The target is the HTH-type transcriptional regulator SarZ from Clostridiaceae.

Target sequence: MEKHDIGKTLFTIHRYFRLFLNYKLKNYELSSAEFLVLLVMIKKDGLSQESINKGLQFDKGFLAKVAKSLENKGYIIRKINQEDRRAYRLFLTDKAKTFIPEIFKILNEWDDTILEGMTKKEMEILNNALDKMLKRVVIKYKKAKEEL

Starting nanobody, numbered sequentially along the chain: QVQLVETGGGLVQTGGSLRLSCKASGRTDDIYSMGWFRQAPGKERDFVAKIWWSGELKTYADSVKGRFTISRDNASNMVYLLMNNLKPEDTAVYYCAASELPFGDGITTAGYDYWGQGTQVTVSS

This is the structural model for those sequences.
């Protein structure tokens, strides 16, 4: 693969992932952005909006809208941060926790589609490469932002 | 900076049990998962188990499923590995690891940012 094709390939795969999510989430009245926020929170609960966004990199105003929408739908609650009364920590509700098995079902369906025919060894190599790429991008973007 | 310190290694006979502990200290706000790897003499570090910070999502290597249990104490930033029905092939240096990645399977060493110095587990016949 030529070096500049990796970015275009990842972009295209991501676009089809968002289309897939929009289709699957229609019956749950959830957006793909709401789904991604929930996905972060099932791994670590009680985060501020800023912390959730480190993994998602949404516009700050857009993230606030998504979080408010999830709250209105009963998927999350906000608790005032005792150390900073202007900041909130976000927690999953029982409704959200009940939805967790469906979240993984949706993700597994996508994975089954795009990984069809791969051996266990190929999947191990792929997962390792993706972890390295993700770590590299997170480090570079975080460092560049701090120096501006 | 996050520091990881393992404790609880030792010598145990086949069929025995041991509990490893790992304490995370420092800036843990960015940690999303913690896990255990092991390295037998002359071999690479192999995945053992992983737990997401929420404590509800766990992954195990096939070789330890049903025998090992990973758990997490939110209050103390401790991660535990309860190892039951130990076998000689479980003999290794066990390393605690932590990841700042909010996504990824985390079953290879590349997905982890911080490592402990390791604790020896020896399973005798």
């Amino acid at each position: 693969m030529e070096k500049h094709d990796i970015g275009k390939t990842l972009f295209t795969i991501h676009r089809y992932f968002r289309l897939f999510l929009n289709y699957k989430l229609k019956n749950y009245e959830l957006s793909s952005a709401e789904f991604l926020v929930l996905l972060v929170m099932i791994k670590k609960d009680g985060l501020s909006q800023e912390s959730i966004n480190k993994g998602l990199q949404f516009d700050k105003g857009f993230l606030a809208k998504v979080a408010k929408s999830l709250e209105n739908k009963g998927y999350i609650i906000r608790k005032i941060n005792q150390e900073d009364r202007r900041a909130y920590r976000l927690f999953l509700t029982d409704k959200a926790k009940t939805f967790i098995p469906e979240i993984f079902k949706i993700l597994n369906e996508w994975d089954d589609t795009i990984l069809e025919g791969m051996t266990k060894k190929e999947m191990e190599i792929l997962n390792n490469a993706l972890d390295k790429m993700l770590k590299r991008v997170v480090i570079k973007y975080k460092k560049a932002k701090e120096e501006l | 900076q996050v520091q990881l310190v393992e404790t609880g290694g030792g010598l145990v006979q086949t069929g025995g049990s041991l509990r490893l502990s790992c304490k995370a200290s420092g800036r843990t706000d960015d940690i999303y998962s913690m896990g255990w790897f092991r390295q037998a003499p002359g071999k690479e570090r192999d995945f053992v188990a992983k737990i997401w910070w929420s404590g509800e999502l766990k992954t195990y290597a096939d070789s330890v499923k049903g025998r090992f249990t990973i758990s997490r104490d939110n209050a103390s930033n401790m991660v535990y590995l309860l190892m039951n029905n130990l076998k000689p092939e479980d003999t290794a240096v066990y390393y605690c690891a932590a990841s700042e990645l909010p996504f990824g399977d985390g079953i290879t060493t590349a997905g982890y940012d911080y490592w402990g110095q390791g604790t020896q587990v020896t399973v005798s016949s």

Every structure described here, and every gain, loss or lack of effect, is a computational estimate rather than a measurement.

The first trial combines Asp30→Phe in the nanobody's CDR1 with Ser54→Gly in CDR2. Asp30 forms a salt bridge with target Lys54, while Ser54 lies against target Lys43 and hydrogen-bonds to the backbone there and at Ile42. The pair comes out behind the starting design in the prediction. Phe30 only grazes the target, and Gly54 keeps just the backbone bond to Lys43. Losing either the charge or the hydroxyl could explain the decline.

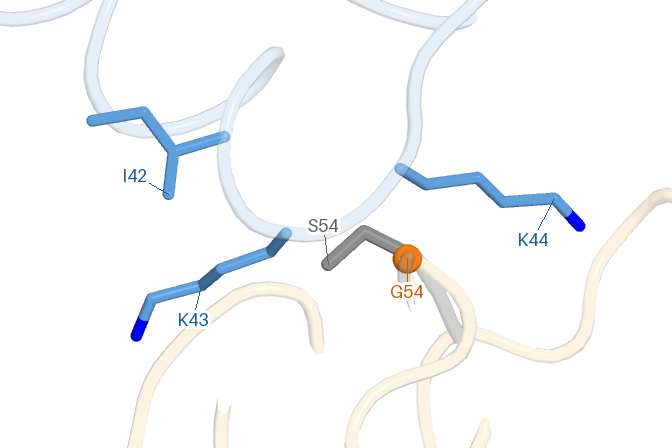
Ser54→Gly beside target Ile42, Lys43 and Lys44, with the old side chain gray, the new one orange and target residues blue. Here and below, any dashes link polar atoms that lie close in one sampled model; the text follows the consensus of the predictions, so the two can differ.

The second trial makes Trp52→Glu in CDR2 and Gly104→Lys in CDR3. Trp52 rests against target Lys43, and Gly104 brushes target Asp131. Together they are predicted to destabilize the complex. Glu52 gains a salt bridge to Lys43, but Lys104 makes only glancing contacts. An exposed ion pair may be poor compensation for a large ring, or lysine may fit badly where glycine stood.

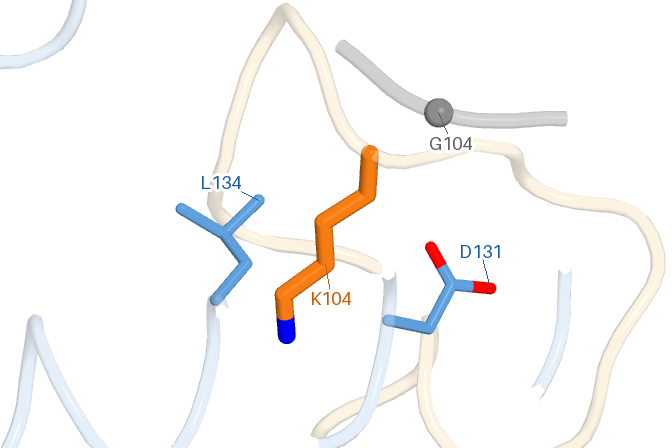
Gly104→Lys with target Asp131 and Leu134.

In the third trial, Ser54→Val alone replaces the serine bonded to the backbone of target Ile42 and Lys43. It comes out far behind in the prediction. No reliable binding arrangement emerges, so there are no new contacts to read. Valine lacks the hydroxyl, and its branched side chain probably crowds this close approach of the two backbones.

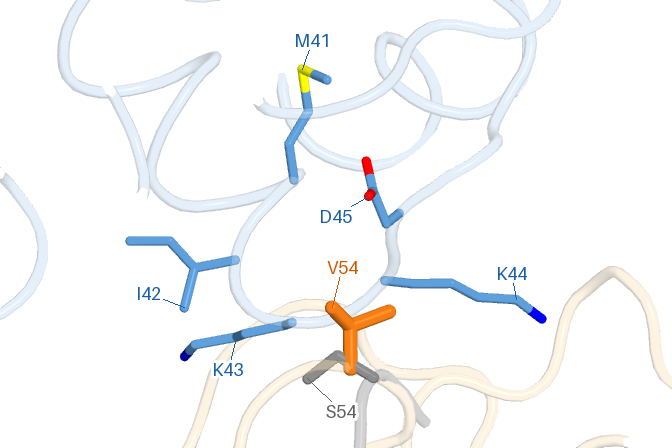
Ser54→Val beside target residues Met41 to Asp45.

The fourth trial pairs Tyr32→Glu in CDR1 with Tyr112→Leu in CDR3. Tyr32 nestles against target Val40, Lys44 and Leu47, while the backbone of Tyr112 bonds to target Lys135. The prediction puts this variant behind. Leu112 retains that bond, but Glu32 hardly reaches the target, and the nanobody's Thr28, Asp30 and Pro102 lose polar contacts. This suggests that the largely nonpolar patch suits a ring better than a carboxylate, although neither mutation is tested alone.

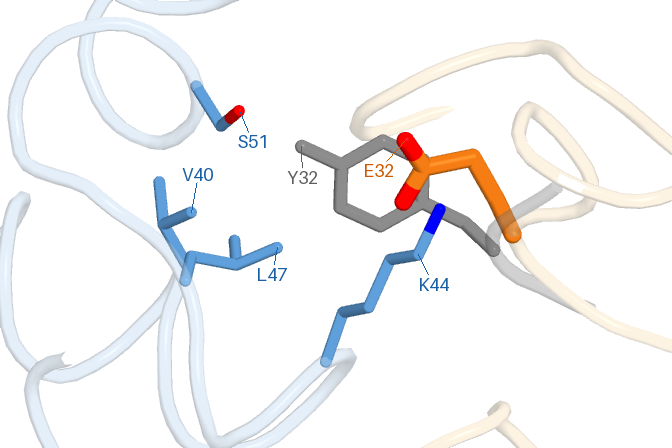
Tyr32→Glu with target Val40, Lys44, Leu47 and Ser51.

The fifth trial, Ile107→Arg, alters a CDR3 residue with no steady target contact. It is predicted to stabilize the complex and becomes the best design so far. Arg107 only skims target Asp131, while the nanobody's Glu100 gains a salt bridge to target Lys142. The benefit may be indirect, through loop positioning; the arginine's own contacts do not explain it.

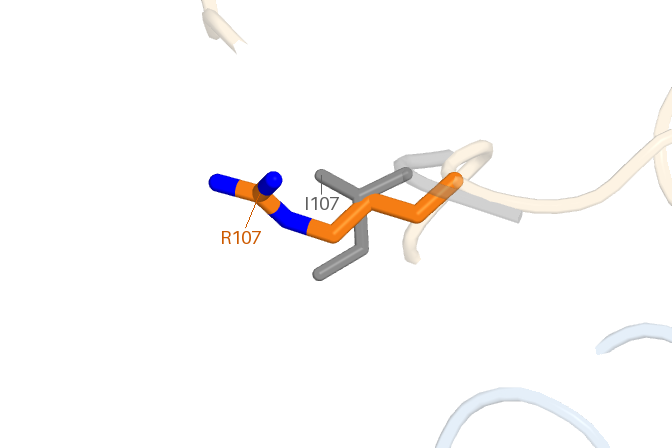
Ile107→Arg, with no target residue near enough to be drawn.

Building on Arg107, the sixth trial makes Leu101→Phe and Thr108→Ala in CDR3. Leu101 lies along target Leu134, Lys135 and Val138, and Thr108 hydrogen-bonds to target Asn128. The variant comes out behind the best design so far in the prediction. Phe101 no longer meets Lys135, Ala108 touches Asn128 without bonding, and the nanobody's Phe103 loses contact with target Lys43. Any of these losses could contribute.

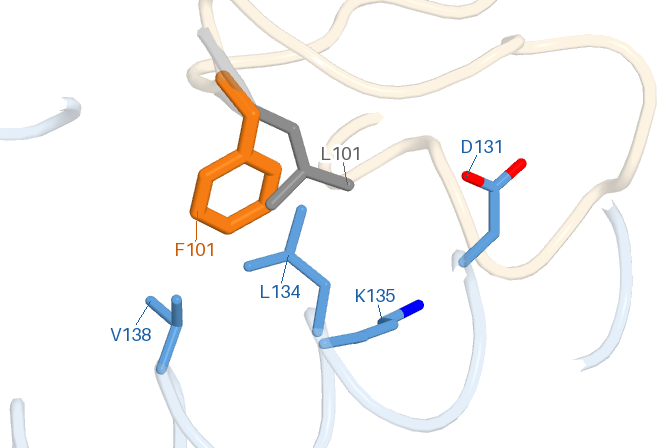
Leu101→Phe with target Asp131, Leu134, Lys135 and Val138.

The seventh trial joins Asp29→Met in CDR1 to Leu101→Thr. Asp29 bonds through its backbone to target Lys44, and Leu101 spans target Leu134, Lys135 and Val138. A large destabilization is predicted. Met29 preserves the backbone bond, but Thr101 reaches only Leu134. Threonine is probably too short to cover this helix surface, and removing a negative charge near the target's lysines may add to the cost.

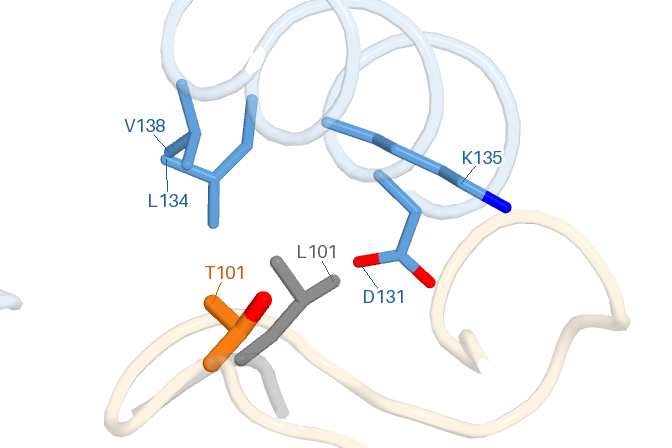
Leu101→Thr with target Asp131, Leu134, Lys135 and Val138.

The eighth trial tests Leu57→Ile in CDR2 and Gly106→Leu in CDR3. Leu57 touches target Phe104, and the backbone of Gly106 bonds to target Asp131. The pair comes out about level in the prediction and is not kept. Ile57 adds contact with target Ile42, and Leu106 makes the same bond as glycine, as is plausible for an interaction that needs no side chain.

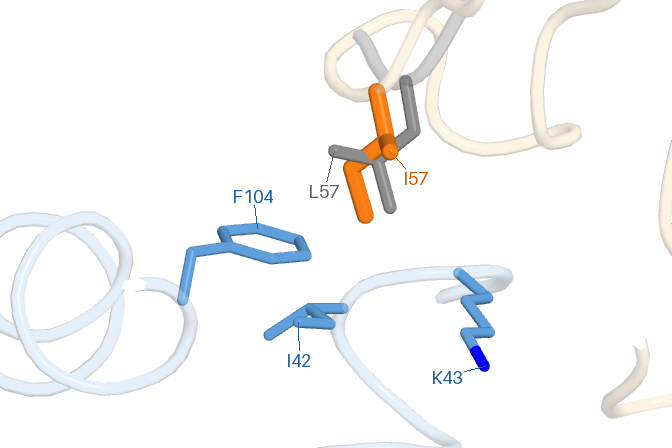
Leu57→Ile with target Ile42, Lys43 and Phe104.

The ninth trial makes Asp29→Tyr and Ser54→Pro, replacing residues that hydrogen-bond to target Lys44 and to target Ile42 and Lys43, respectively. The design falls far behind in the prediction. The modelled complex is too uncertain for contacts to be assigned. Proline has neither a hydroxyl nor a backbone NH, so it likely disrupts the bonding at position 54, though Tyr29 may share responsibility.

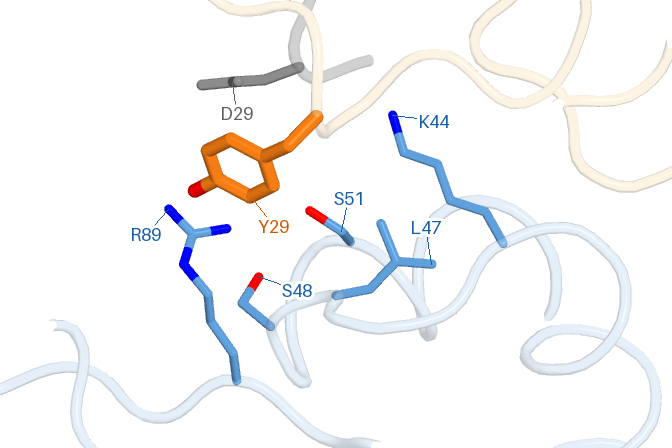
Asp29→Tyr with target Lys44, Leu47, Ser48, Ser51 and Arg89.

The tenth trial introduces Asp105→Ser and Gly111→Leu in CDR3. Asp105 touches target Asn127 and makes a backbone bond to target Asp131, which puts like charges close together; Gly111 has no steady contact. The combination is predicted to stabilize the complex, and both mutations join Arg107 in the best design so far. Ser105 keeps those contacts and adds a hydrogen bond to Asp131, while Leu111 settles against target Asp131 and Leu134. Relieved repulsion and added packing probably outweigh what the nanobody's Leu101, Phe103 and Thr108 lose, but their shares cannot be separated.

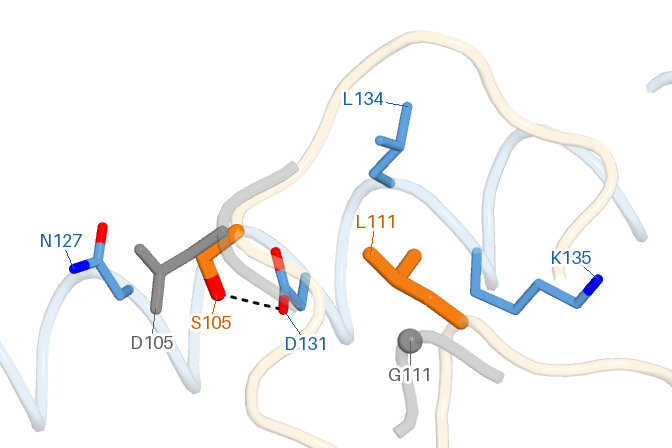
Asp105→Ser and Gly111→Leu with target Asn127, Asp131, Leu134 and Lys135.

The eleventh trial combines Asp29→Trp with Trp53→Ser in CDR2. Asp29 now forms a salt bridge with target Arg89 besides its bond to Lys44, and Trp53 leans on target Lys44 while pairing backbones with Lys43. The pair is predicted to destabilize the complex severely. Ser53 still bonds to the Lys43 backbone, but Trp29 has no steady contact, and the nanobody's Thr28, Asp30 and Ile31 lose their polar links. Both mutations remove contacts around Lys44, which may loosen CDR1 as a whole.

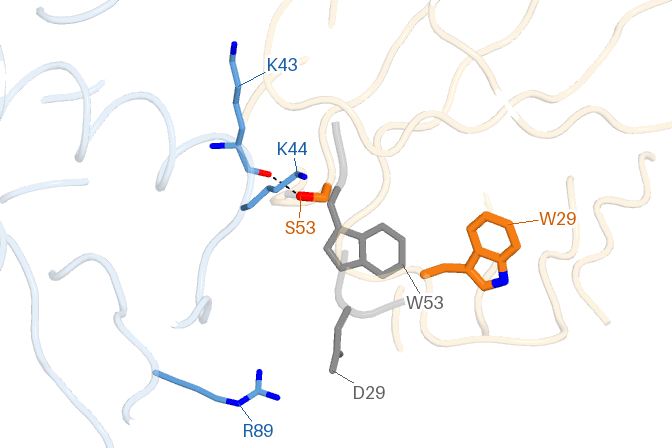
Trp53→Ser and Asp29→Trp with target Lys43, Lys44 and Arg89.

The twelfth trial is Pro102→Val in CDR3, where proline touches target Val40 and Gly55 and makes a backbone bond to Lys43. Predicted stability is essentially unchanged, and the mutation is not adopted. Val102 reproduces these contacts, suggesting that the proline ring is dispensable. Elsewhere, the nanobody's Thr108 gains contact with target Asp131, and its Asp29 loses the bridge to target Arg89.

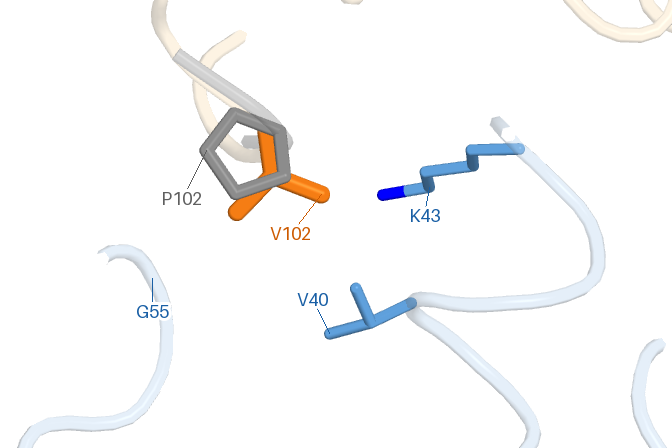
Pro102→Val with target Val40, Lys43 and Gly55.

The thirteenth trial couples Leu101→Tyr with Pro102→Val. Leu101 at this stage touches target Leu134 and Val138, and Pro102 still meets target Val40, Lys43 and Gly55. This variant comes out ahead in the prediction, and both mutations are carried forward. Val102 keeps proline's contacts, while Tyr101 and the nanobody's Leu111 both extend to target Lys135. Since valine alone was neutral, tyrosine likely supplies the gain by covering more of the helix. The earlier Phe101 missed Lys135, but it had a different background and partner mutation, so the hydroxyl's role is unresolved.

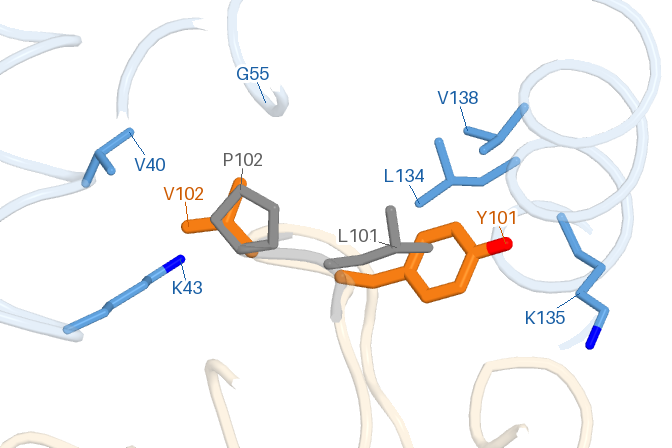
Pro102→Val and Leu101→Tyr with target Val40, Lys43, Gly55, Leu134, Lys135 and Val138.

The fourteenth trial makes Tyr32→Trp and Leu111→Gly. Tyr32 contacts target Val40, Lys44 and Leu47 and now bonds to the backbone of target Ser51; Leu111 covers target Asp131, Leu134 and Lys135. The result is predicted to be less stable. Trp32 adds contact with target Lys43 but loses the Ser51 bond, Gly111 scarcely meets the target, and the nanobody's Thr28, Gly106 and Asp113 lose polar contacts. The missing hydroxyl and the missing leucine are both plausible causes.

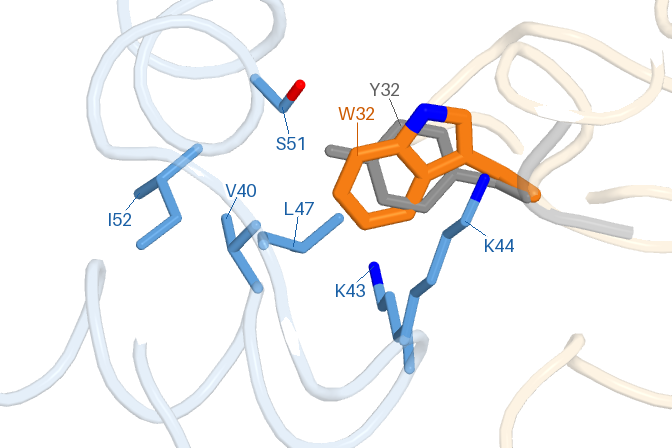
Tyr32→Trp with target Val40, Lys43, Lys44, Leu47, Ser51 and Ile52.

In the fifteenth trial, Val102→Ala trims the side chain touching target Val40 and Gly55. The prediction leaves it roughly even with the best design so far, which retains valine. Ala102 gives up that packing but keeps the backbone bond to target Lys43, so the side chain here appears to matter little.

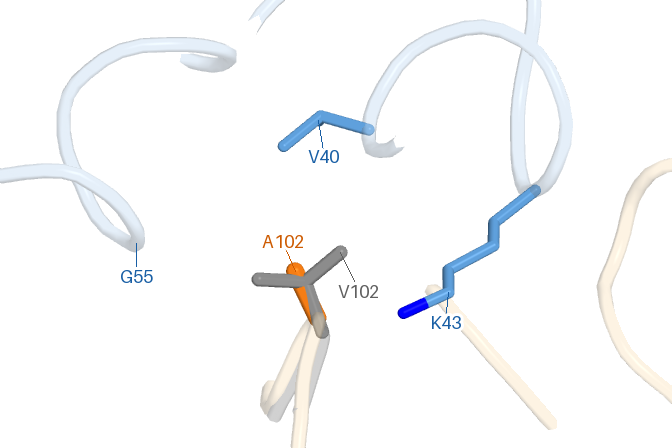
Val102→Ala with target Val40, Lys43 and Gly55.

The sixteenth trial pairs Trp53→Arg with Ser105→Thr. Trp53 adjoins target Lys43 and Lys44, while Ser105 touches target Asn127 and bonds to Asp131. The pair comes out far behind in the prediction. Thr105 preserves serine's interactions, whereas Arg53 brings a positive charge beside Lys44. The nanobody's Thr28 and Ile31 lose their bonds to that lysine, and its Tyr32 leaves target Val40. Repulsion from the arginine is the likelier cause, though it is not isolated.

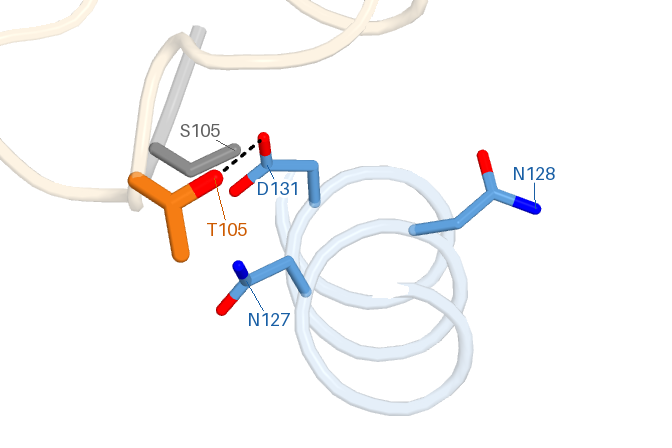
Ser105→Thr with target Asn127, Asn128 and Asp131.

The seventeenth trial applies Leu57→Ile alone, at the residue touching target Phe104. It is predicted neither to stabilize nor to destabilize the complex appreciably, and leucine stays. Ile57 again reaches target Ile42 as well as Phe104, but the two similarly hydrophobic isomers seem interchangeable.

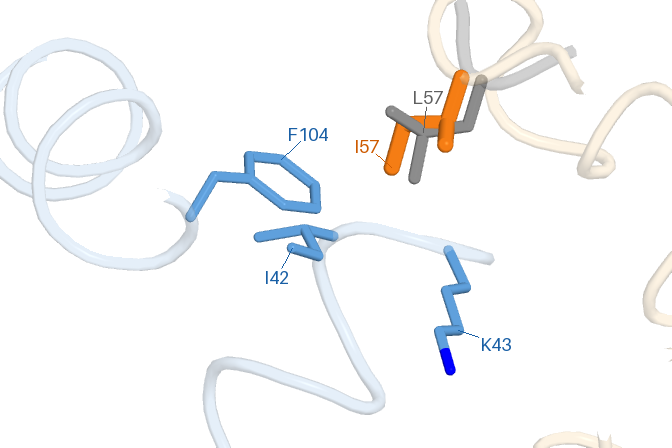
Leu57→Ile with target Ile42, Lys43 and Phe104.

The best design overall is that of the thirteenth trial, carrying Leu101→Tyr, Pro102→Val, Asp105→Ser, Ile107→Arg and Gly111→Leu, all in CDR3. It comes out far ahead of the start in the prediction, with a confidently modelled interface.

Final sequence: QVQLVETGGGLVQTGGSLRLSCKASGRTDDIYSMGWFRQAPGKERDFVAKIWWSGELKTYADSVKGRFTISRDNASNMVYLLMNNLKPEDTAVYYCAASEYVFGSGRTTALYDYWGQGTQVTVSS

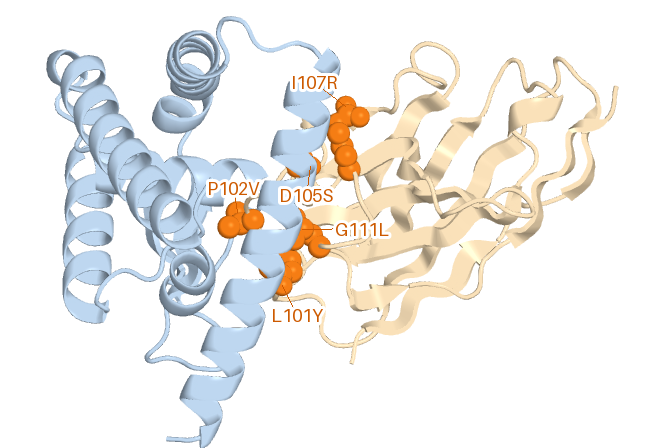
The final complex, with the target pale blue, the nanobody pale orange and side chains that differ from the start as orange spheres.

Around target Ile42, Lys43 and Lys44, the predictions favor preserving the nanobody's hydrogen-bonding CDR1 and CDR2: a small hydroxyl at 54, tryptophans at 52 and 53, tyrosine at 32, and aspartates at 29 and 30 facing target Arg89 and Lys54. Along the target helix from Asn127 to Lys142, they favor tyrosine at nanobody position 101, a neutral hydroxyl at 105 together with leucine at 111, and arginine at 107. Phe103 covers target Leu39, Val40 and Leu56, but is never varied. Nanobody positions 57 and 102 tolerate the aliphatic swaps tried.

The predictions argue most directly against valine at nanobody position 54. From paired mutations, and so less certainly, they also discourage glycine or proline there, shortening residue 101, replacing Asp29 with a hydrophobic residue, and placing like charges beside target Lys44 or Asp131.